# Designing a minibinder against small nuclear ribonucleoprotein G

The surface in question on small nuclear ribonucleoprotein G, a eukaryotic protein, runs from its N-terminal tail and short helix, past a loop, to a strand near its C-terminus. An 84-residue minibinder lies across it.

Target sequence: MSKVQAPELKKFMDKKLSVTLNANRQVTGVLRGFDQFMNIVLDQTTDDREKTECGMVVIRGASIILMEALEA

Starting binder sequence: PSLRERIEKVMEKYKKKLKDIELKIYKIGEDSLFVRFKTKNGDTLDFNFFQENGILMIQSKVKGNKELEELKEEVKKDVKEEFQ

Backbone model:
Amino acid sequence: MSKVQAPELKKFMDKKLSVTLNANRQVTGVLRGFDQFMNIVLDQTTDDREKTECGMVVIRGASIILMEALEA
Amino acid sequence: PSLRERIEKVMEKYKKKLKDIELKIYKIGEDSLFVRFKTKNGDTLDFNFFQENGILMIQSKVKGNKELEELKEEVKKDVKEEFQ
Repeated sequence: MSKVQAPELKKFMDKKLSVTLNANRQVTGVLRGFDQFMNIVLDQTTDDREKTECGMVVIRGASIILMEALEA
Repeated sequence: PSLRERIEKVMEKYKKKLKDIELKIYKIGEDSLFVRFKTKNGDTLDFNFFQENGILMIQSKVKGNKELEELKEEVKKDVKEEFQ
């Protein structure tokens, strides 16, 4: 059987996510990629605290507390 | 504590508070839960909670009742607080 890397995260591909990071920081972006360590690539990313549009960013899995799919 | 234990802790508030809404928690797997709030008229608020590599993933869906949208946001806030 093939090893499945982050199978639940695959369901979130190309969906807009709200990602909660350490220190209660929150960013929103579209999931474009991930790896087995839950490092993720978000596109069209906005940072709630700085209110900046950061384009495409990489977020290290170790910084992530939770993720939520923003359906539709 | 386990995903189930943390989610059950959050849900105790709602079990006591909600008279007209049935709350059920289903263990789907070791790191996966399904939670349903169901109104008397059949409307539902569903959560899927998954945990991978220590990270909580949340999906939610409201069917048939916009008032459940407000409950959804309240539950999400409580869950986020529990997992921080």

At the start, the binder's fourth strand pairs with the target backbone at I65, M67 and A69. Binder side chains rest on the target's L9, F12, M38, I64 and L66, and lysines from the binder's second helix reach the target's E68. Every structure and every effect on binding here is computed from a model's assessment of the interface, and none is measured.

## I55K

The binder's I55, on strand 4, sits against the target's M38, I64 and L66. What happens when a long, positively charged lysine takes its place?

The design is a far poorer predicted binder, and the model cannot place it reliably. In this sequence, lysine apparently fails to make up for the lost isoleucine packing. The start remains the running best.

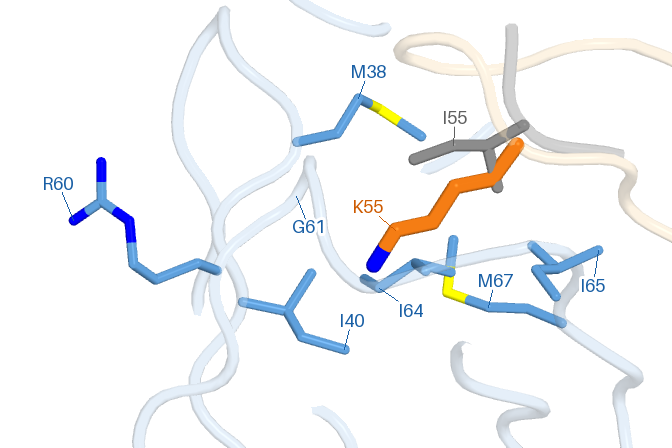
I55K laid onto the earlier pose near target M38, I64 and I65, with the old side chain gray, the new one orange and target residues blue. Throughout, dashed lines are the polar contacts of just the one model drawn; a bond that most other predictions lack is treated as absent in the text.

## S60A

The binder's S60, further along strand 4, has no consistent contact with the target. Does removing its hydroxyl matter?

By the model, this design is much less likely to bind, and its position on the target becomes uncertain. The contacts offer no explanation, though the hydroxyl might support the binder's own structure.

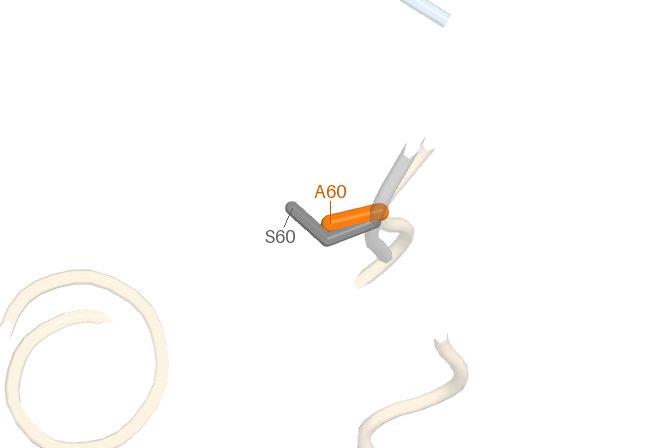
S60A, with no target residue near enough to be drawn.

## F50R

On binder strand 3, F50 lays its ring against the target's acidic E8. How does arginine fare there?

The mutation is computed to be favorable. R50 keeps the packing and adds a salt bridge to E8, which probably outweighs its closeness to the target's positively charged K11. This design becomes the running best.

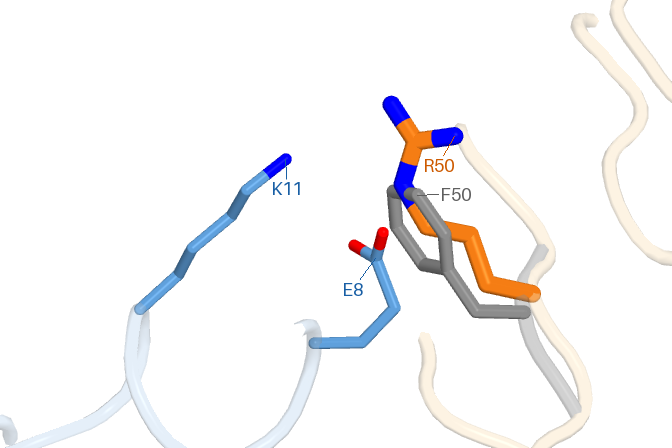
F50R beside target E8 and K11.

## I55N

With R50 in place, the binder's I55 is again taken from its spot among the target's nonpolar side chains around M38 and I64. Can the short, neutral amide of asparagine stand in?

This is a much poorer predicted binder, with no dependable placement. Asparagine likely has too little hydrocarbon to cover that patch, and the running best keeps I55.

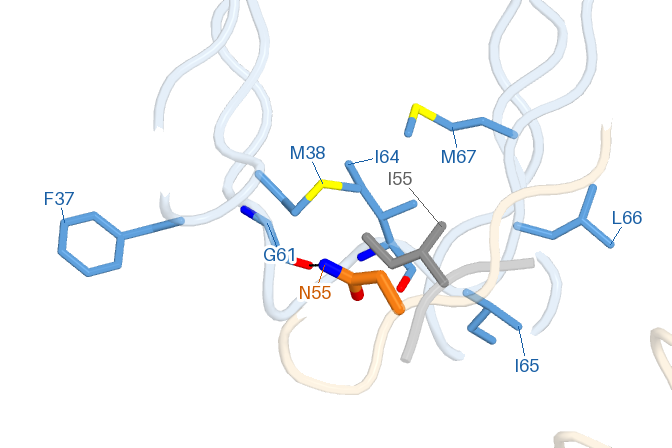
I55N near target M38, I64 and L66.

## Q59P

The binder's Q59 leans on the target's F12, right after the paired stretch of strand 4. What does proline do here?

The computed effect is strongly unfavorable, and no clear binding arrangement emerges. Proline restricts the backbone and lacks an amide hydrogen, so it may distort the strand that pairs with the target.

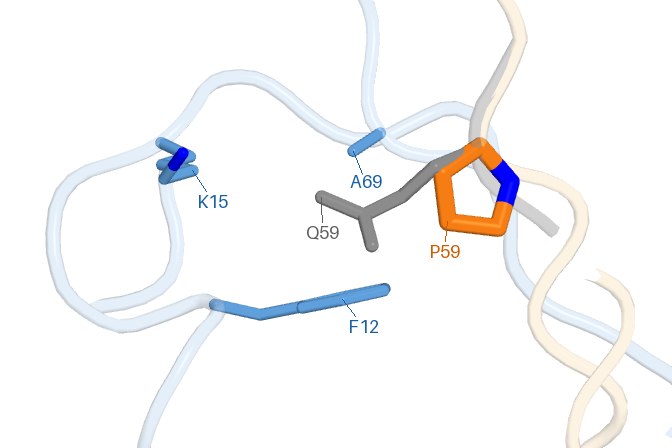
Q59P laid onto the earlier pose near target F12, K15 and A69.

## E52Q, N53M and I58F

The binder's E52 touches target A6, P7, E8 and M38 and hydrogen bonds to the backbone of E8 and L9. Its loop neighbor N53 touches M38, while I58 pairs with the backbone of M67 and A69 and rests on E68. What comes of removing a charge and adding two larger nonpolar side chains?

The result is a better predicted binder, and all three mutations enter the running best. Q52 retains P7, M38 and the bond to E8's backbone, M53 reaches F37 as well as M38, and F58 preserves the contacts of isoleucine. Elsewhere, the binder's Q84 meets target T20, while Q59 eases away from F12.

Removing an acid near E8 and covering F37 could both help, but no single mutation can be credited.

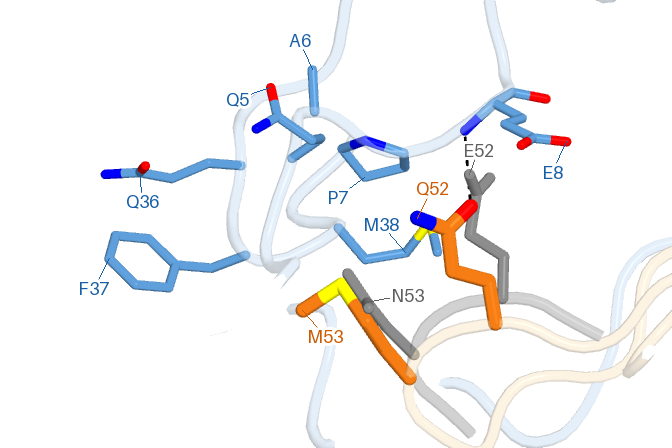
E52Q and N53M near target P7, E8, F37 and M38.

## G54I, I55F and F58Y

The binder's loop residue G54 only grazes target I65, I55 contacts M38 and I64, and F58 lies on E68 within the strand pairing. Is there room for more bulk at all three?

The model finds this design far less likely to bind and settles on no trustworthy pose. Isoleucine may strain a turn suited to glycine, or a ring may crowd position 55, but the three effects cannot be separated.

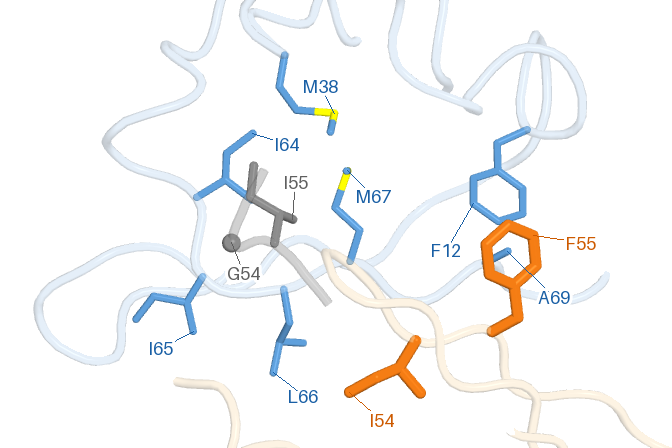
G54I and I55F laid onto the earlier pose near target M38, I64 and I65.

## L56V, F58Q and K76V

The binder's L56 pairs with the backbone of target I65 and M67 and touches L66. F58 rests on E68, which also forms a salt bridge with K76 of binder helix 2. How does the interface respond to smaller side chains at these positions?

Together they are computed to be highly unfavorable. The strand pairing survives and V56 still touches L66, but Q58 leaves E68, and V76 touches it without a salt bridge. The binder's K80 also loses L66, although Q59 regains F12. Backbone pairing alone seems insufficient when the surrounding side-chain contacts thin out.

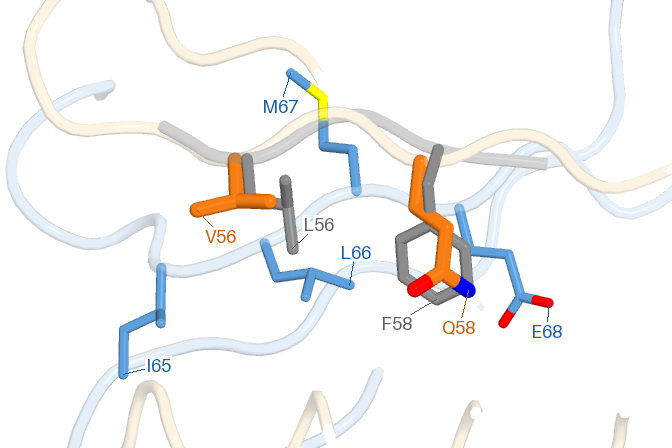
L56V and F58Q along target I65, L66, M67 and E68.

## Q52S

The binder's Q52 spans target P7 and M38 and hydrogen bonds to the backbone of E8. Can the shorter serine do the same work?

Serine makes a poorer predicted binder. It keeps P7 and bonds to the backbone of Q5 instead, but M38 is lost. Glutamine's reach probably matters, and Q52 stays.

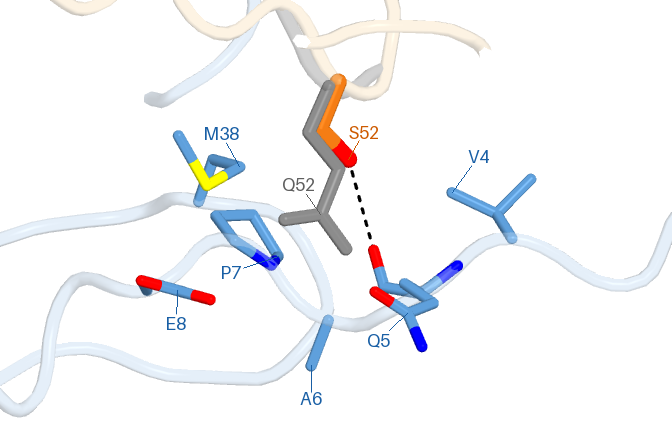
Q52S near target Q5, P7, E8 and M38.

## Q52L, Q59S and Q84T

The binder's Q52 again starts against P7, E8 and M38. Q59 lightly brushes target F12 and A69, and the terminal Q84 touches T20 and hydrogen bonds to N24. What follows when all three glutamines are replaced?

Binding becomes much less likely by the model, which cannot locate the binder with confidence. Leucine offers no side-chain hydrogen bond, and serine and threonine have shorter reach. Any of these could contribute.

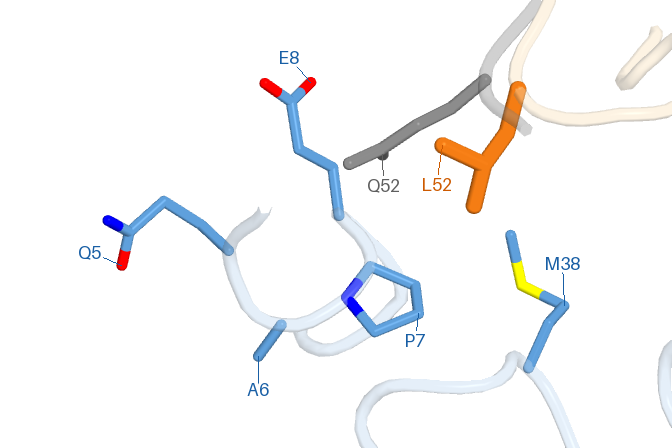
Q52L laid onto the earlier pose near target P7, E8 and M38.

## S60Y

In the running best, the binder's S60 makes only glancing contact with target E68. What does a large aromatic side chain bring?

It yields a far poorer predicted binder, even though Y60 reaches the target's E71. The contacts do not explain this. Since alanine also fares badly, serine may have a structural role within the binder.

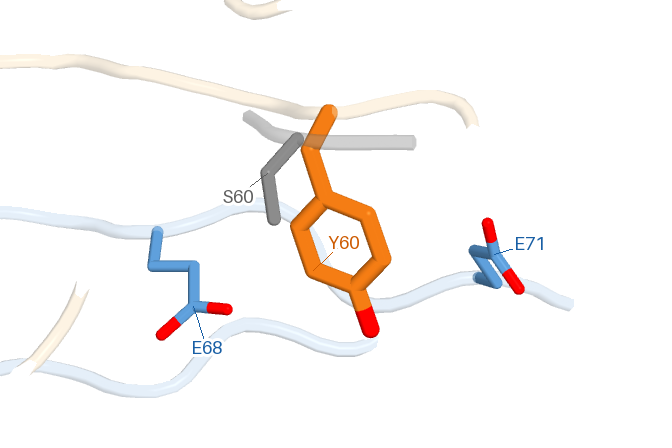
S60Y near target E68 and E71.

## F58K

The binder's F58 pairs with the backbone of M67 and A69, and its ring lies on the target's E68. How does a positive charge do beside that acid?

The computed outcome is very unfavorable, with no reliable pose. The binder's K76 already pairs with E68, and position 58 may need nonpolar packing more than another charge. That would fit isoleucine and phenylalanine both serving here.

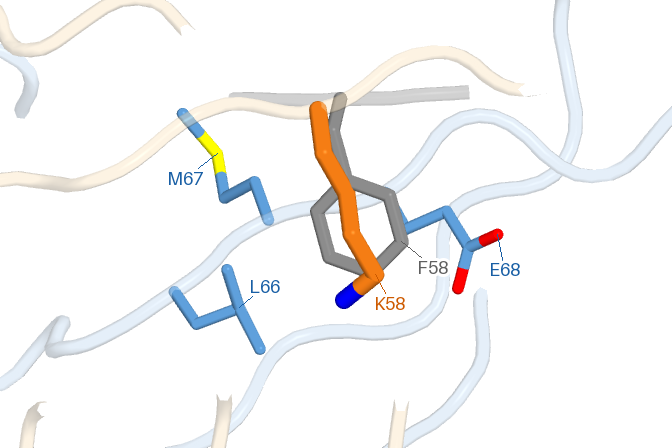
F58K near target L66, M67 and E68.

## K80H

On binder helix 2, K80 rests against the target's L66. Does a histidine ring change anything?

The design is about as likely to bind as before, by the model. H80 keeps L66 and adds a hydrogen bond to target T20, with no clear net gain. The position seems to have some latitude, and the running best retains K80.

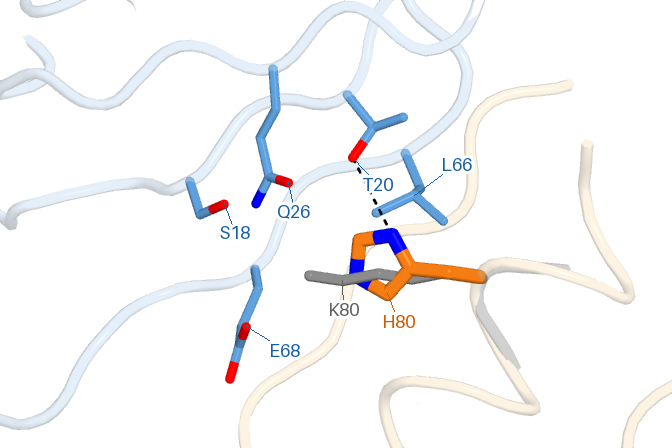
K80H near target T20 and L66.

## I55Y

The binder's I55 still contacts target M38 and I64. How does tyrosine, a ring with a polar tip, suit this spot?

It gives a much poorer predicted binder whose placement is uncertain. A broad, rigid ring may not fit here, which is also consistent with the earlier design containing F55.

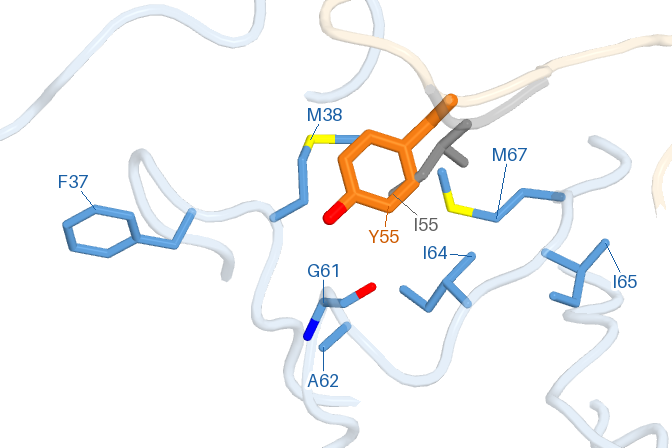
I55Y near target M38, G61 and I64.

## L56F

The binder's L56 pairs with the backbone of I65 and M67 and lies against target L66. What does a larger hydrophobic side chain do?

This mutation is computed to be unfavorable. F56 makes the same contacts, but the neighboring binder residue M57 loses target L9. The ring may shift the strand a little, so leucine stays.

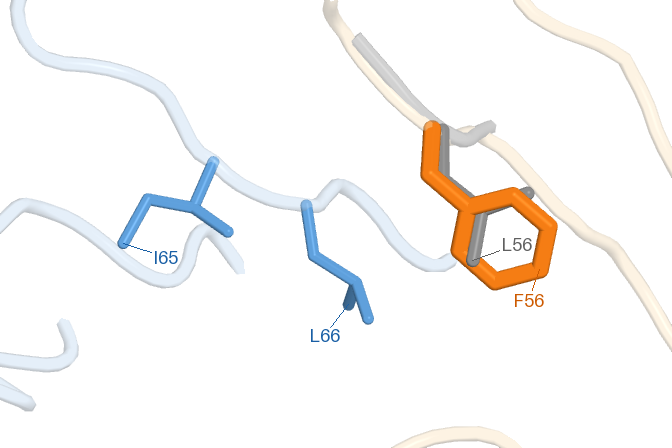
L56F beside target I65 and L66.

## I55K

Lysine again replaces the binder's I55 against target M38 and I64, now in a design carrying R50, Q52, M53 and F58. What does it do in this setting?

This time the design is more likely to bind, by the model, and becomes the running best. K55 packs along M38, G61 and I64 and hydrogen bonds to the backbone of G61 and I64. The target's tail also settles differently: binder I28 meets A6, F34 meets V4, and N48 bonds to the backbone of Q5. R50 gives up E8, salt bridge included.

Lysine's slender chain can supply packing while its amine reaches backbone oxygens, a combination that asparagine and the rings probably cannot match. Its opposite effect in the starting design suggests that it depends on the intervening mutations, though which ones is unknown.

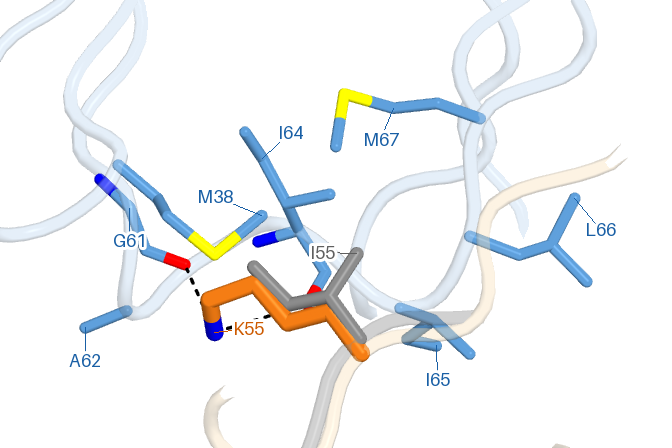
I55K near target M38, G61 and I64.

## What this target wants from a binder

The best design overall carries F50R, E52Q, N53M, I55K and I58F. It is a far better predicted binder than the start, with a confidently modelled interface.

Final binder sequence: PSLRERIEKVMEKYKKKLKDIELKIYKIGEDSLFVRFKTKNGDTLDFNFRQQMGKLMFQSKVKGNKELEELKEEVKKDVKEEFQ

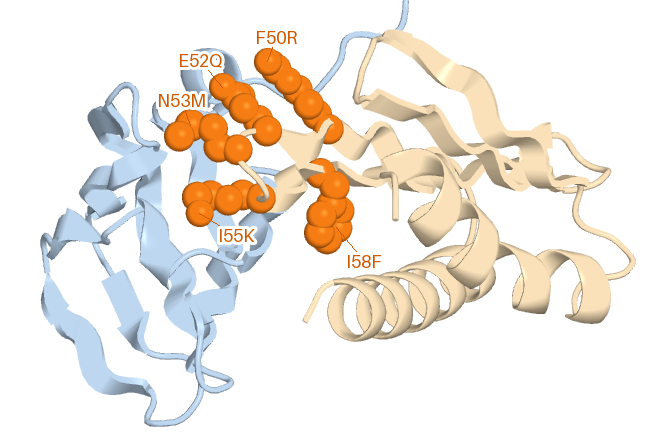
The final complex, with the target pale blue, the binder pale orange and the side chains that differ from the start as orange spheres.

The predictions favor a binder strand that pairs with target I65, M67 and A69 through positions 56 and 58, backed by nonpolar side chains. Leucine suits 56 against L66, phenylalanine or isoleucine suits 58 over E68, and M57 covers L9, F12, M38 and M67. From the binder's helix, K76 supplies a salt bridge to E68, while either lysine or histidine at 80 can cover L66.

Around target F37 and M38, the favored design uses long, flexible side chains: Q52, M53 and K55. Lysine at 55 is favored only in the later sequence, with isoleucine serving before that. Arginine is preferred to phenylalanine at 50, and it ends up against the target's A6 and P7, bonded to the backbone of P7.

The predictions disfavor serine at 52, asparagine or tyrosine at 55, phenylalanine at 56, lysine at 58 and proline at 59. They also favor keeping S60 over alanine or tyrosine, even though it has almost no contact with the target.